Designing a nanobody against an HTH luxR-type domain

The target is an HTH luxR-type domain-containing protein from Actinomycetes: MASDEPTAWAGTDLRILALLAEGHTVDAIARHVGLSVRTVRRRLRVVADRLGVETTIESVVHAVRAGLI

The starting binder is a nanobody (VHH): EVQLVESGGGLVQAGGSLRLSCAASGSISSVDAVGWYRQAPGKQRVVVASIYSSGETFYSNSVKGRFTISRDNAKNTVYLQMNSLKPEDTAVYYCWLVSPSRRQYWGQGTQVTVSS

The site combines the target's helical residues L14, R50, L51, H62, R65 and A66 with its loop residues P6 to W9, G52, V53 and G67 to I69. The nanobody meets it with its framework and all three binding loops, CDR1 to CDR3. Numbering runs sequentially along each chain and follows no antibody scheme. All structures and binding outcomes here are computational estimates, and none has been measured. Each mutant is built on the current lead, initially the starting nanobody, and compared with it.

1. What does D32->E/Y105->T do, with one substitution in CDR1 and the other in CDR3? The pair is predicted to be harmless but no improvement, so the current lead stays. D32 rests against target G67, and Y105 against target A2. Glutamate lengthens the acidic side chain and threonine replaces an aromatic ring, but the mutant's position on the target is too uncertain to show what either touches.

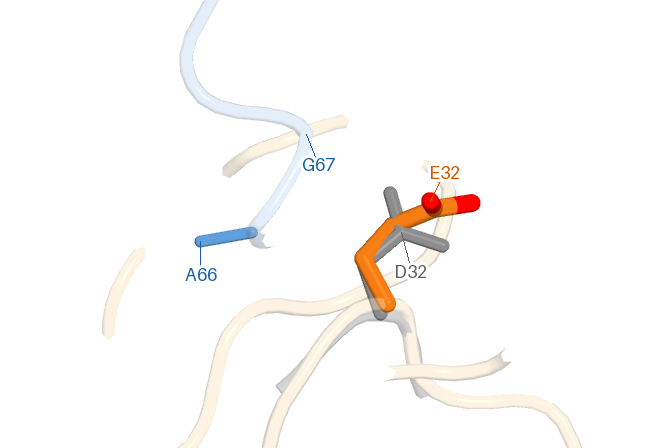
Close-up of D32->E, with the old side chain in gray, the new one in orange, and target A66 and G67 in blue. The close-ups each come from a single predicted structure, whose polar contacts are dashed; a bond that most other predictions lack is treated as absent in the text.

2. How does the nanobody respond to V98->I in CDR3? This substitution is expected to hurt and is dropped. V98 makes a nonpolar contact with target L68. Isoleucine is similar but one carbon larger, so space may be tight, although there is no reliable model of the mutant complex to confirm it.

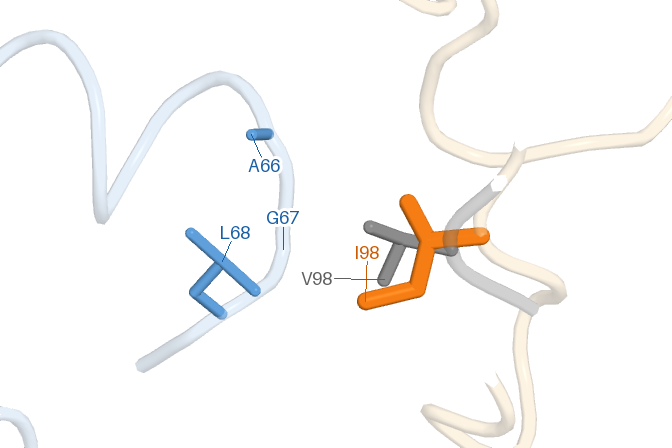
V98->I beside target A66, G67 and L68.

3. What happens with R102->A, also in CDR3? It is predicted to impair binding, and arginine stays. R102 lies against I69, the target's last residue. The mutant cannot be placed with confidence, but alanine's methyl group is probably too short to supply the same contact.

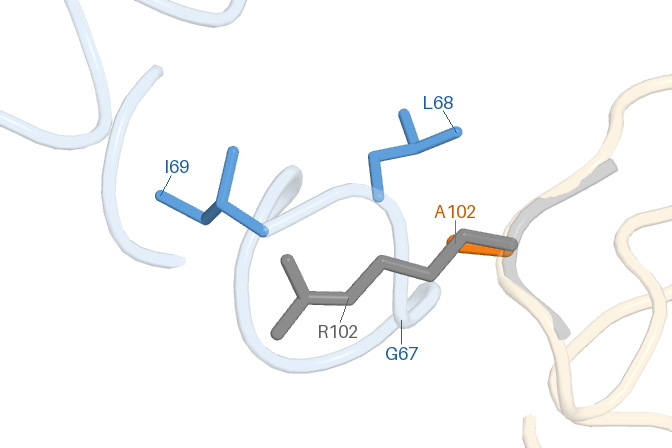
R102->A laid onto the current lead's pose, with target G67, L68 and I69.

4. What about a branched, nonpolar side chain there, R102->V? This is also predicted to be harmful. Valine might seem a natural partner for target I69, yet it has neither arginine's reach nor its charge. With no dependable structure for the mutant, either loss could be responsible.

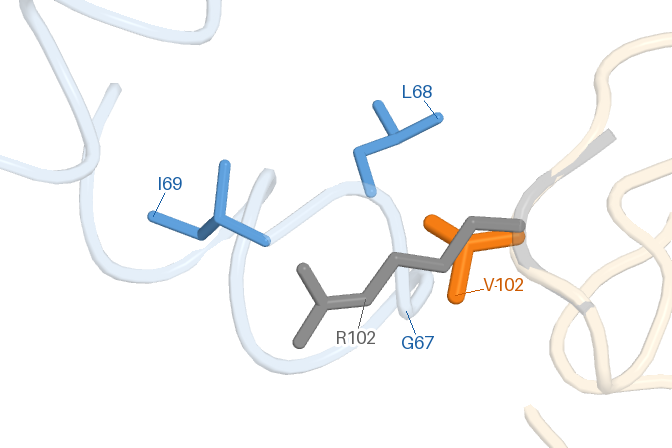
R102->V overlaid on the current lead's pose near target G67, L68 and I69.

5. How does the polar alternative R102->N fare? It too is expected to hurt, and its contacts are uncertain. Small, branched and polar replacements all fall short of R102, which suggests that length, positive charge or both matter beside target I69.

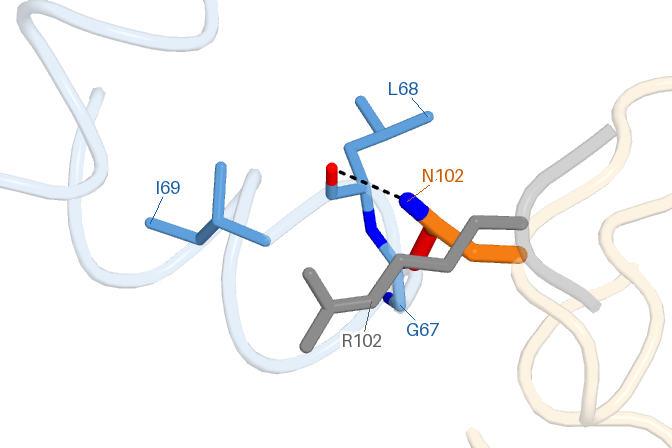
R102->N next to target G67, L68 and I69.

6. What follows from Y52->A/R103->L, in CDR2 and CDR3? The combination is predicted to impair binding and is set aside. Y52 hydrogen-bonds to target H62 and lies against target H62, R65 and A66, whereas R103 only grazes target M1. Losing the tyrosine ring and hydroxyl is a plausible cause, but the substitutions are not tested separately and the mutant's placement is unresolved.

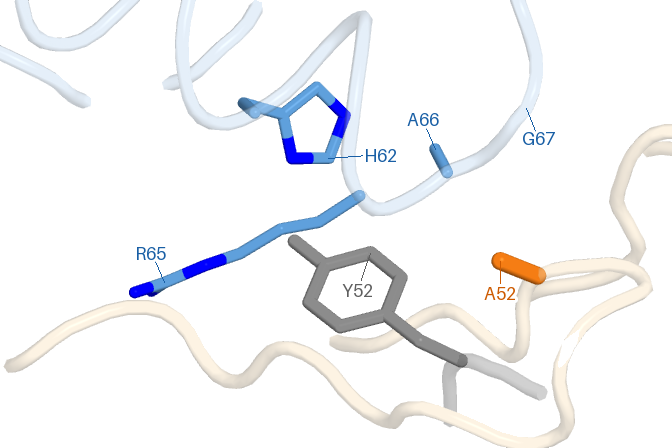
Y52->A with target H62, R65, A66 and G67.

7. What is the effect of S50->H in CDR2? It is predicted to improve binding greatly, and this mutant becomes the current lead. Serine only brushes target H62, and histidine only brushes target W9 and L51. Elsewhere, binder E56 gains packing against target R65 and binder F58 against target H62. Binder W96 moves its contact from target L68 to W9, while binder E1 leaves target M1. Histidine's own light contacts do not explain so large a gain, but its ring may help its neighbours settle against the target.

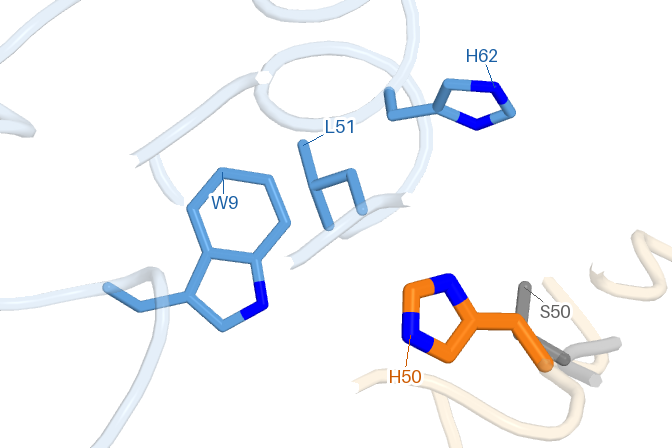
S50->H among target W9, L51 and H62.

8. With H50 in place, what does A33->M do in CDR1? It is expected to hurt badly, so alanine stays. A33 sits against target A66, a close meeting of small side chains. Methionine may be too long to fit comfortably, though the mutant gives no trustworthy pose to inspect.

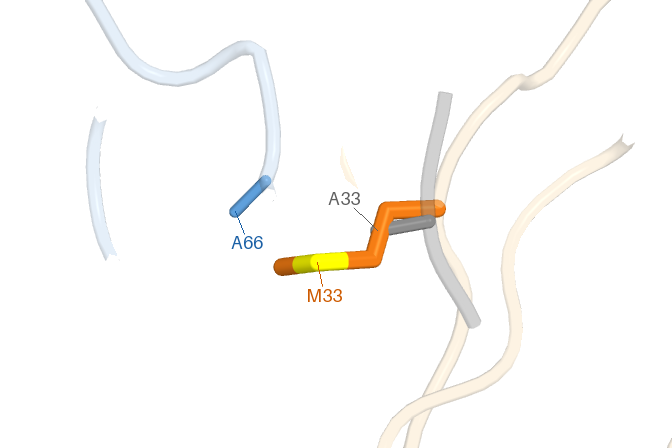
A33->M opposite target A66.

9. What comes of adding a hydroxyl in CDR2 with F58->Y? The substitution is predicted to be helpful and joins H50 in the current lead. Phenylalanine touches target V53 and H62. Tyrosine keeps the H62 contact and trades the V53 contact for hydrogen bonds to the backbone of target L51 and G52, while binder E56 loses its packing against target R65. The exposed backbone seems to suit a ring with a polar tip.

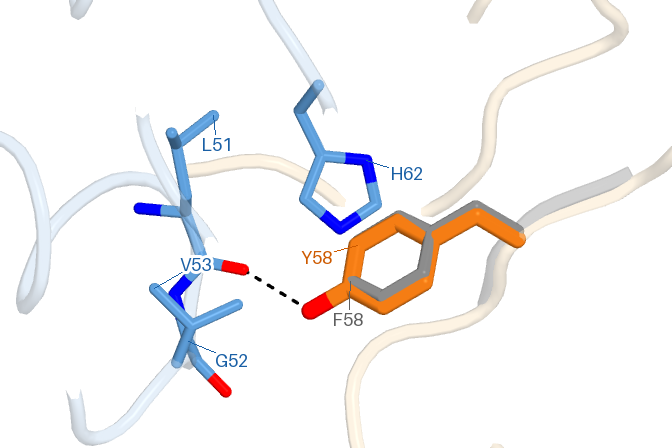
F58->Y alongside target L51, G52, V53 and H62.

10. How does W96->I in CDR3 turn out? It is predicted to be very harmful and is not kept. In the current lead, W96 lies against target W9. Isoleucine is also hydrophobic, but probably cannot replace the broad surface of tryptophan. Where this mutant sits on the target remains unclear.

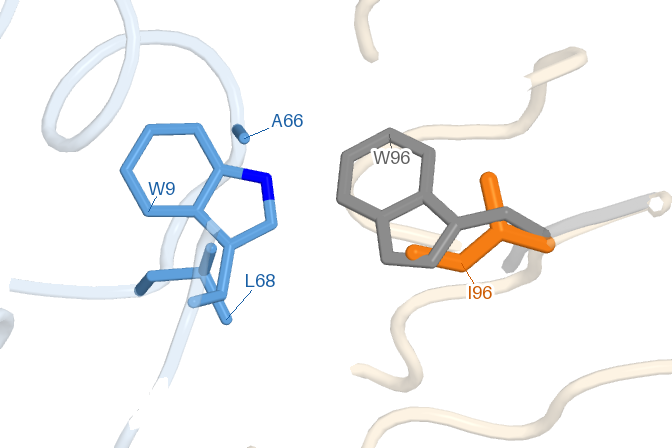
W96->I placed on the current lead's pose, with target W9, A66 and L68.

11. What happens when CDR1 takes S30->N/D32->N? The pair is expected to help, and both substitutions enter the current lead. Position 30 has no lasting contact with the target before or after. N32 keeps aspartate's contact with target G67 and adds a hydrogen bond to its backbone, and binder R102 gains a hydrogen bond to the backbone of target I69. Unlike a charged aspartate, asparagine can donate a hydrogen bond to a backbone carbonyl. That may explain the gain, but neither substitution is tested alone.

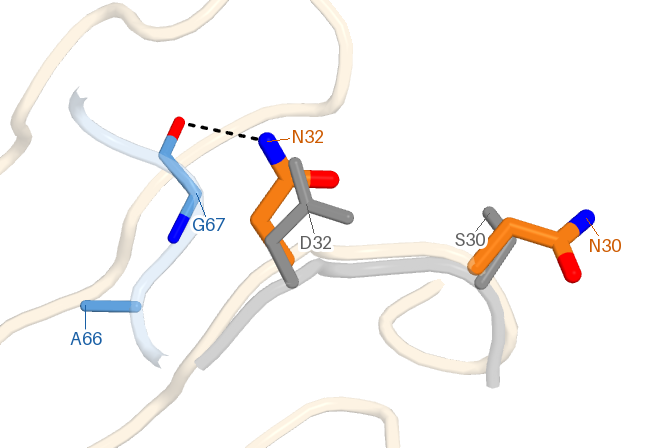
S30->N/D32->N near target A66 and G67.

12. What does A33->M do in this updated CDR1? It is again predicted to impair binding severely. Methionine touches target A66 as alanine does, but binder Y52 loses its contact with that residue, and binder N32 loses its hydrogen bond to target G67. Binder R102 shifts its hydrogen bond from the backbone of target I69 to that of G67. The extra bulk appears to disturb the surrounding contacts, so A33 stays.

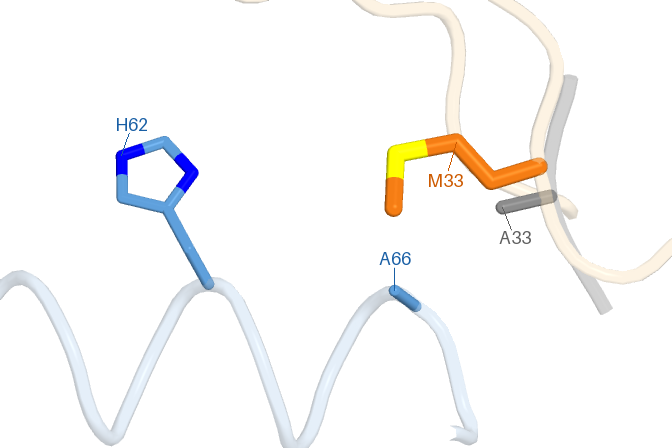
A33->M with target H62 and A66.

13. And how does W96->I fare in the current lead? Once more it is expected to hurt a great deal. Tryptophan's contact with target W9 disappears, and isoleucine finds no stable partner. In the framework, Y37 gains contact with target R50, R45 meets target T7, and Q44 hydrogen-bonds to the backbone of target V46. These additions apparently cannot make up for the lost aromatic contact.

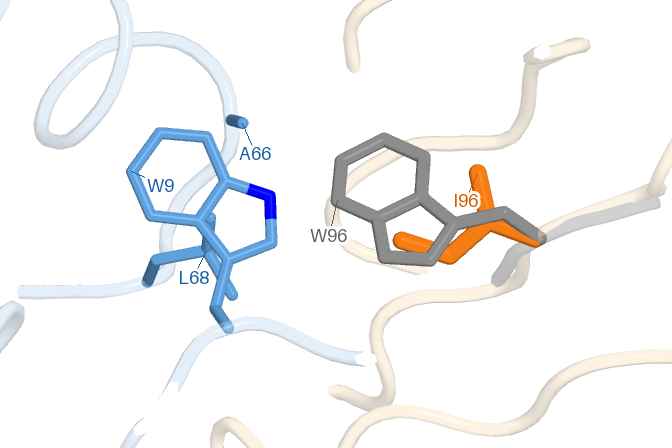
W96->I facing target W9, A66 and L68.

14. What is the result of Y58->S in CDR2? It is predicted to be harmful, and tyrosine is retained. In the current lead, Y58 hydrogen-bonds to the backbone of target L51 and leans on target H62, whereas serine only skims H62. Both have a hydroxyl, so the ring probably matters for packing and for carrying that hydroxyl to the backbone.

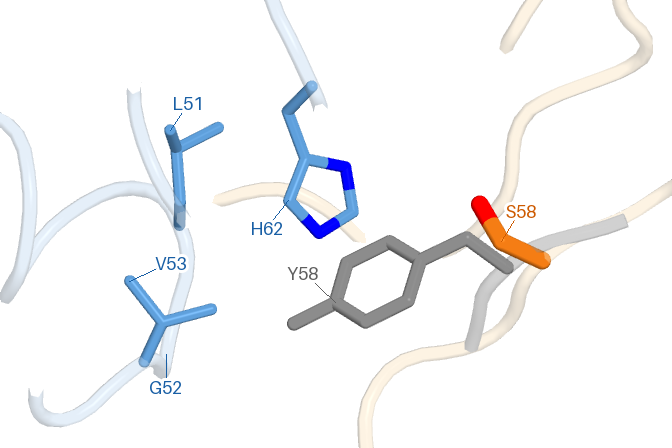
Y58->S beside target L51, G52, V53 and H62.

15. What if that substitution is paired with one in CDR3, as Y58->S/R102->W? This mutant is predicted to impair binding greatly and is discarded. Besides Y58, it gives up the arginine that touches target I69 and hydrogen-bonds to its backbone. The decline exceeds that of Y58->S alone, suggesting that tryptophan's bulk is no substitute for arginine's flexible, charged side chain. The new contacts cannot be reliably assigned.

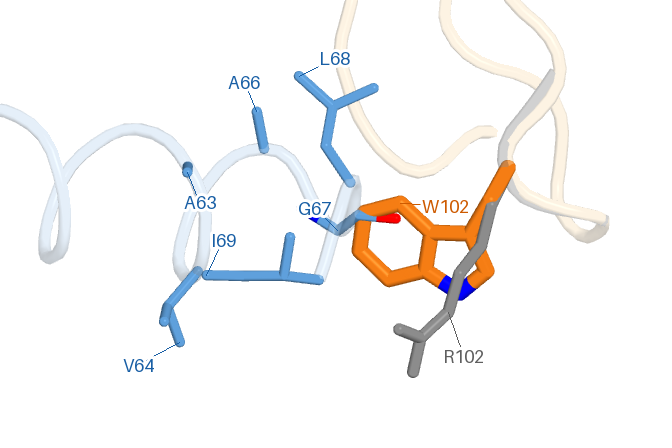
R102->W laid onto the current lead's pose, with target A63, V64 and A66 to I69.

16. What does N32->Y/R102->Q do across CDR1 and CDR3? It is predicted to be very harmful, leaving the current lead unchanged. N32 and R102 touch target G67 and I69 respectively, and each hydrogen-bonds to its partner's backbone. Tyrosine is much larger than asparagine, and glutamine is shorter than arginine and uncharged. Either could loosen the hold on the target's tail, but the pose is uncertain and their effects cannot be separated.

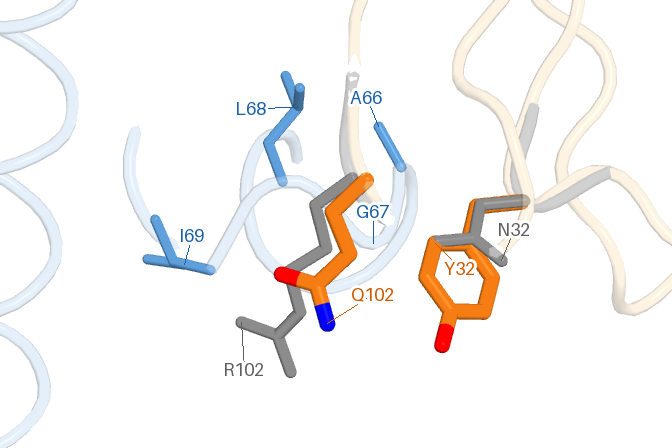
N32->Y/R102->Q overlaid on the current lead's pose, with target A66, G67, L68 and I69.

The best design overall is mutant 11, which carries S30->N/D32->N/S50->H/F58->Y. It is predicted to bind far better than the starting nanobody, and its interface is modelled with confidence.

Its sequence is: EVQLVESGGGLVQAGGSLRLSCAASGSISNVNAVGWYRQAPGKQRVVVAHIYSSGETYYSNSVKGRFTISRDNAKNTVYLQMNSLKPEDTAVYYCWLVSPSRRQYWGQGTQVTVSS

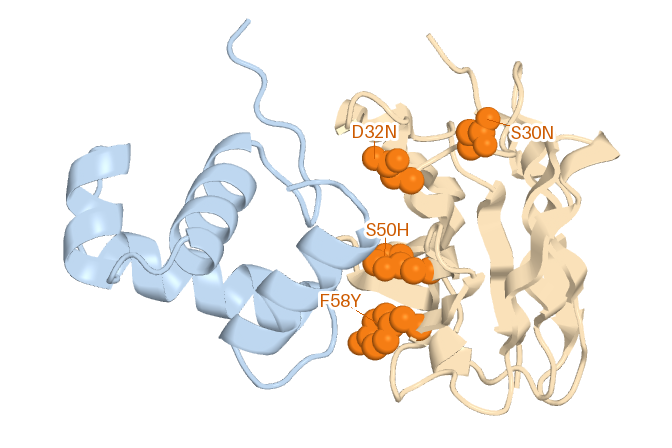
The whole final complex, with the target in pale blue, the binder in pale orange and the side chains that differ from the start as orange spheres.

What does this target want from a binder? The predictions favor side chains that hydrogen-bond to its exposed backbone: binder Y58 at target L51, the long, charged R102 at target I69, and N32 at target G67, though N32 is tested only together with N30. They also favor histidine at binder position 50, perhaps for its effect on neighbours, a broad tryptophan at 96 against target W9, and compact residues at 33 and 98 against target A66 and L68.

In the final model, binder Y52 also hydrogen-bonds to target H62, and binder E56 forms a salt bridge with target R65. Binder Y37 and Q104 engage target W9, while framework residues Q44, V46 and V47 hold target R50. None of these binder positions is varied alone, so their individual importance is unknown.

The predictions argue against adding bulk at binder positions 33 or 98, removing the rings at 58, 96 and probably 52, or replacing R102. They favor keeping the close nonpolar contacts intact while placing hydrogen-bond donors within reach of the target's backbone.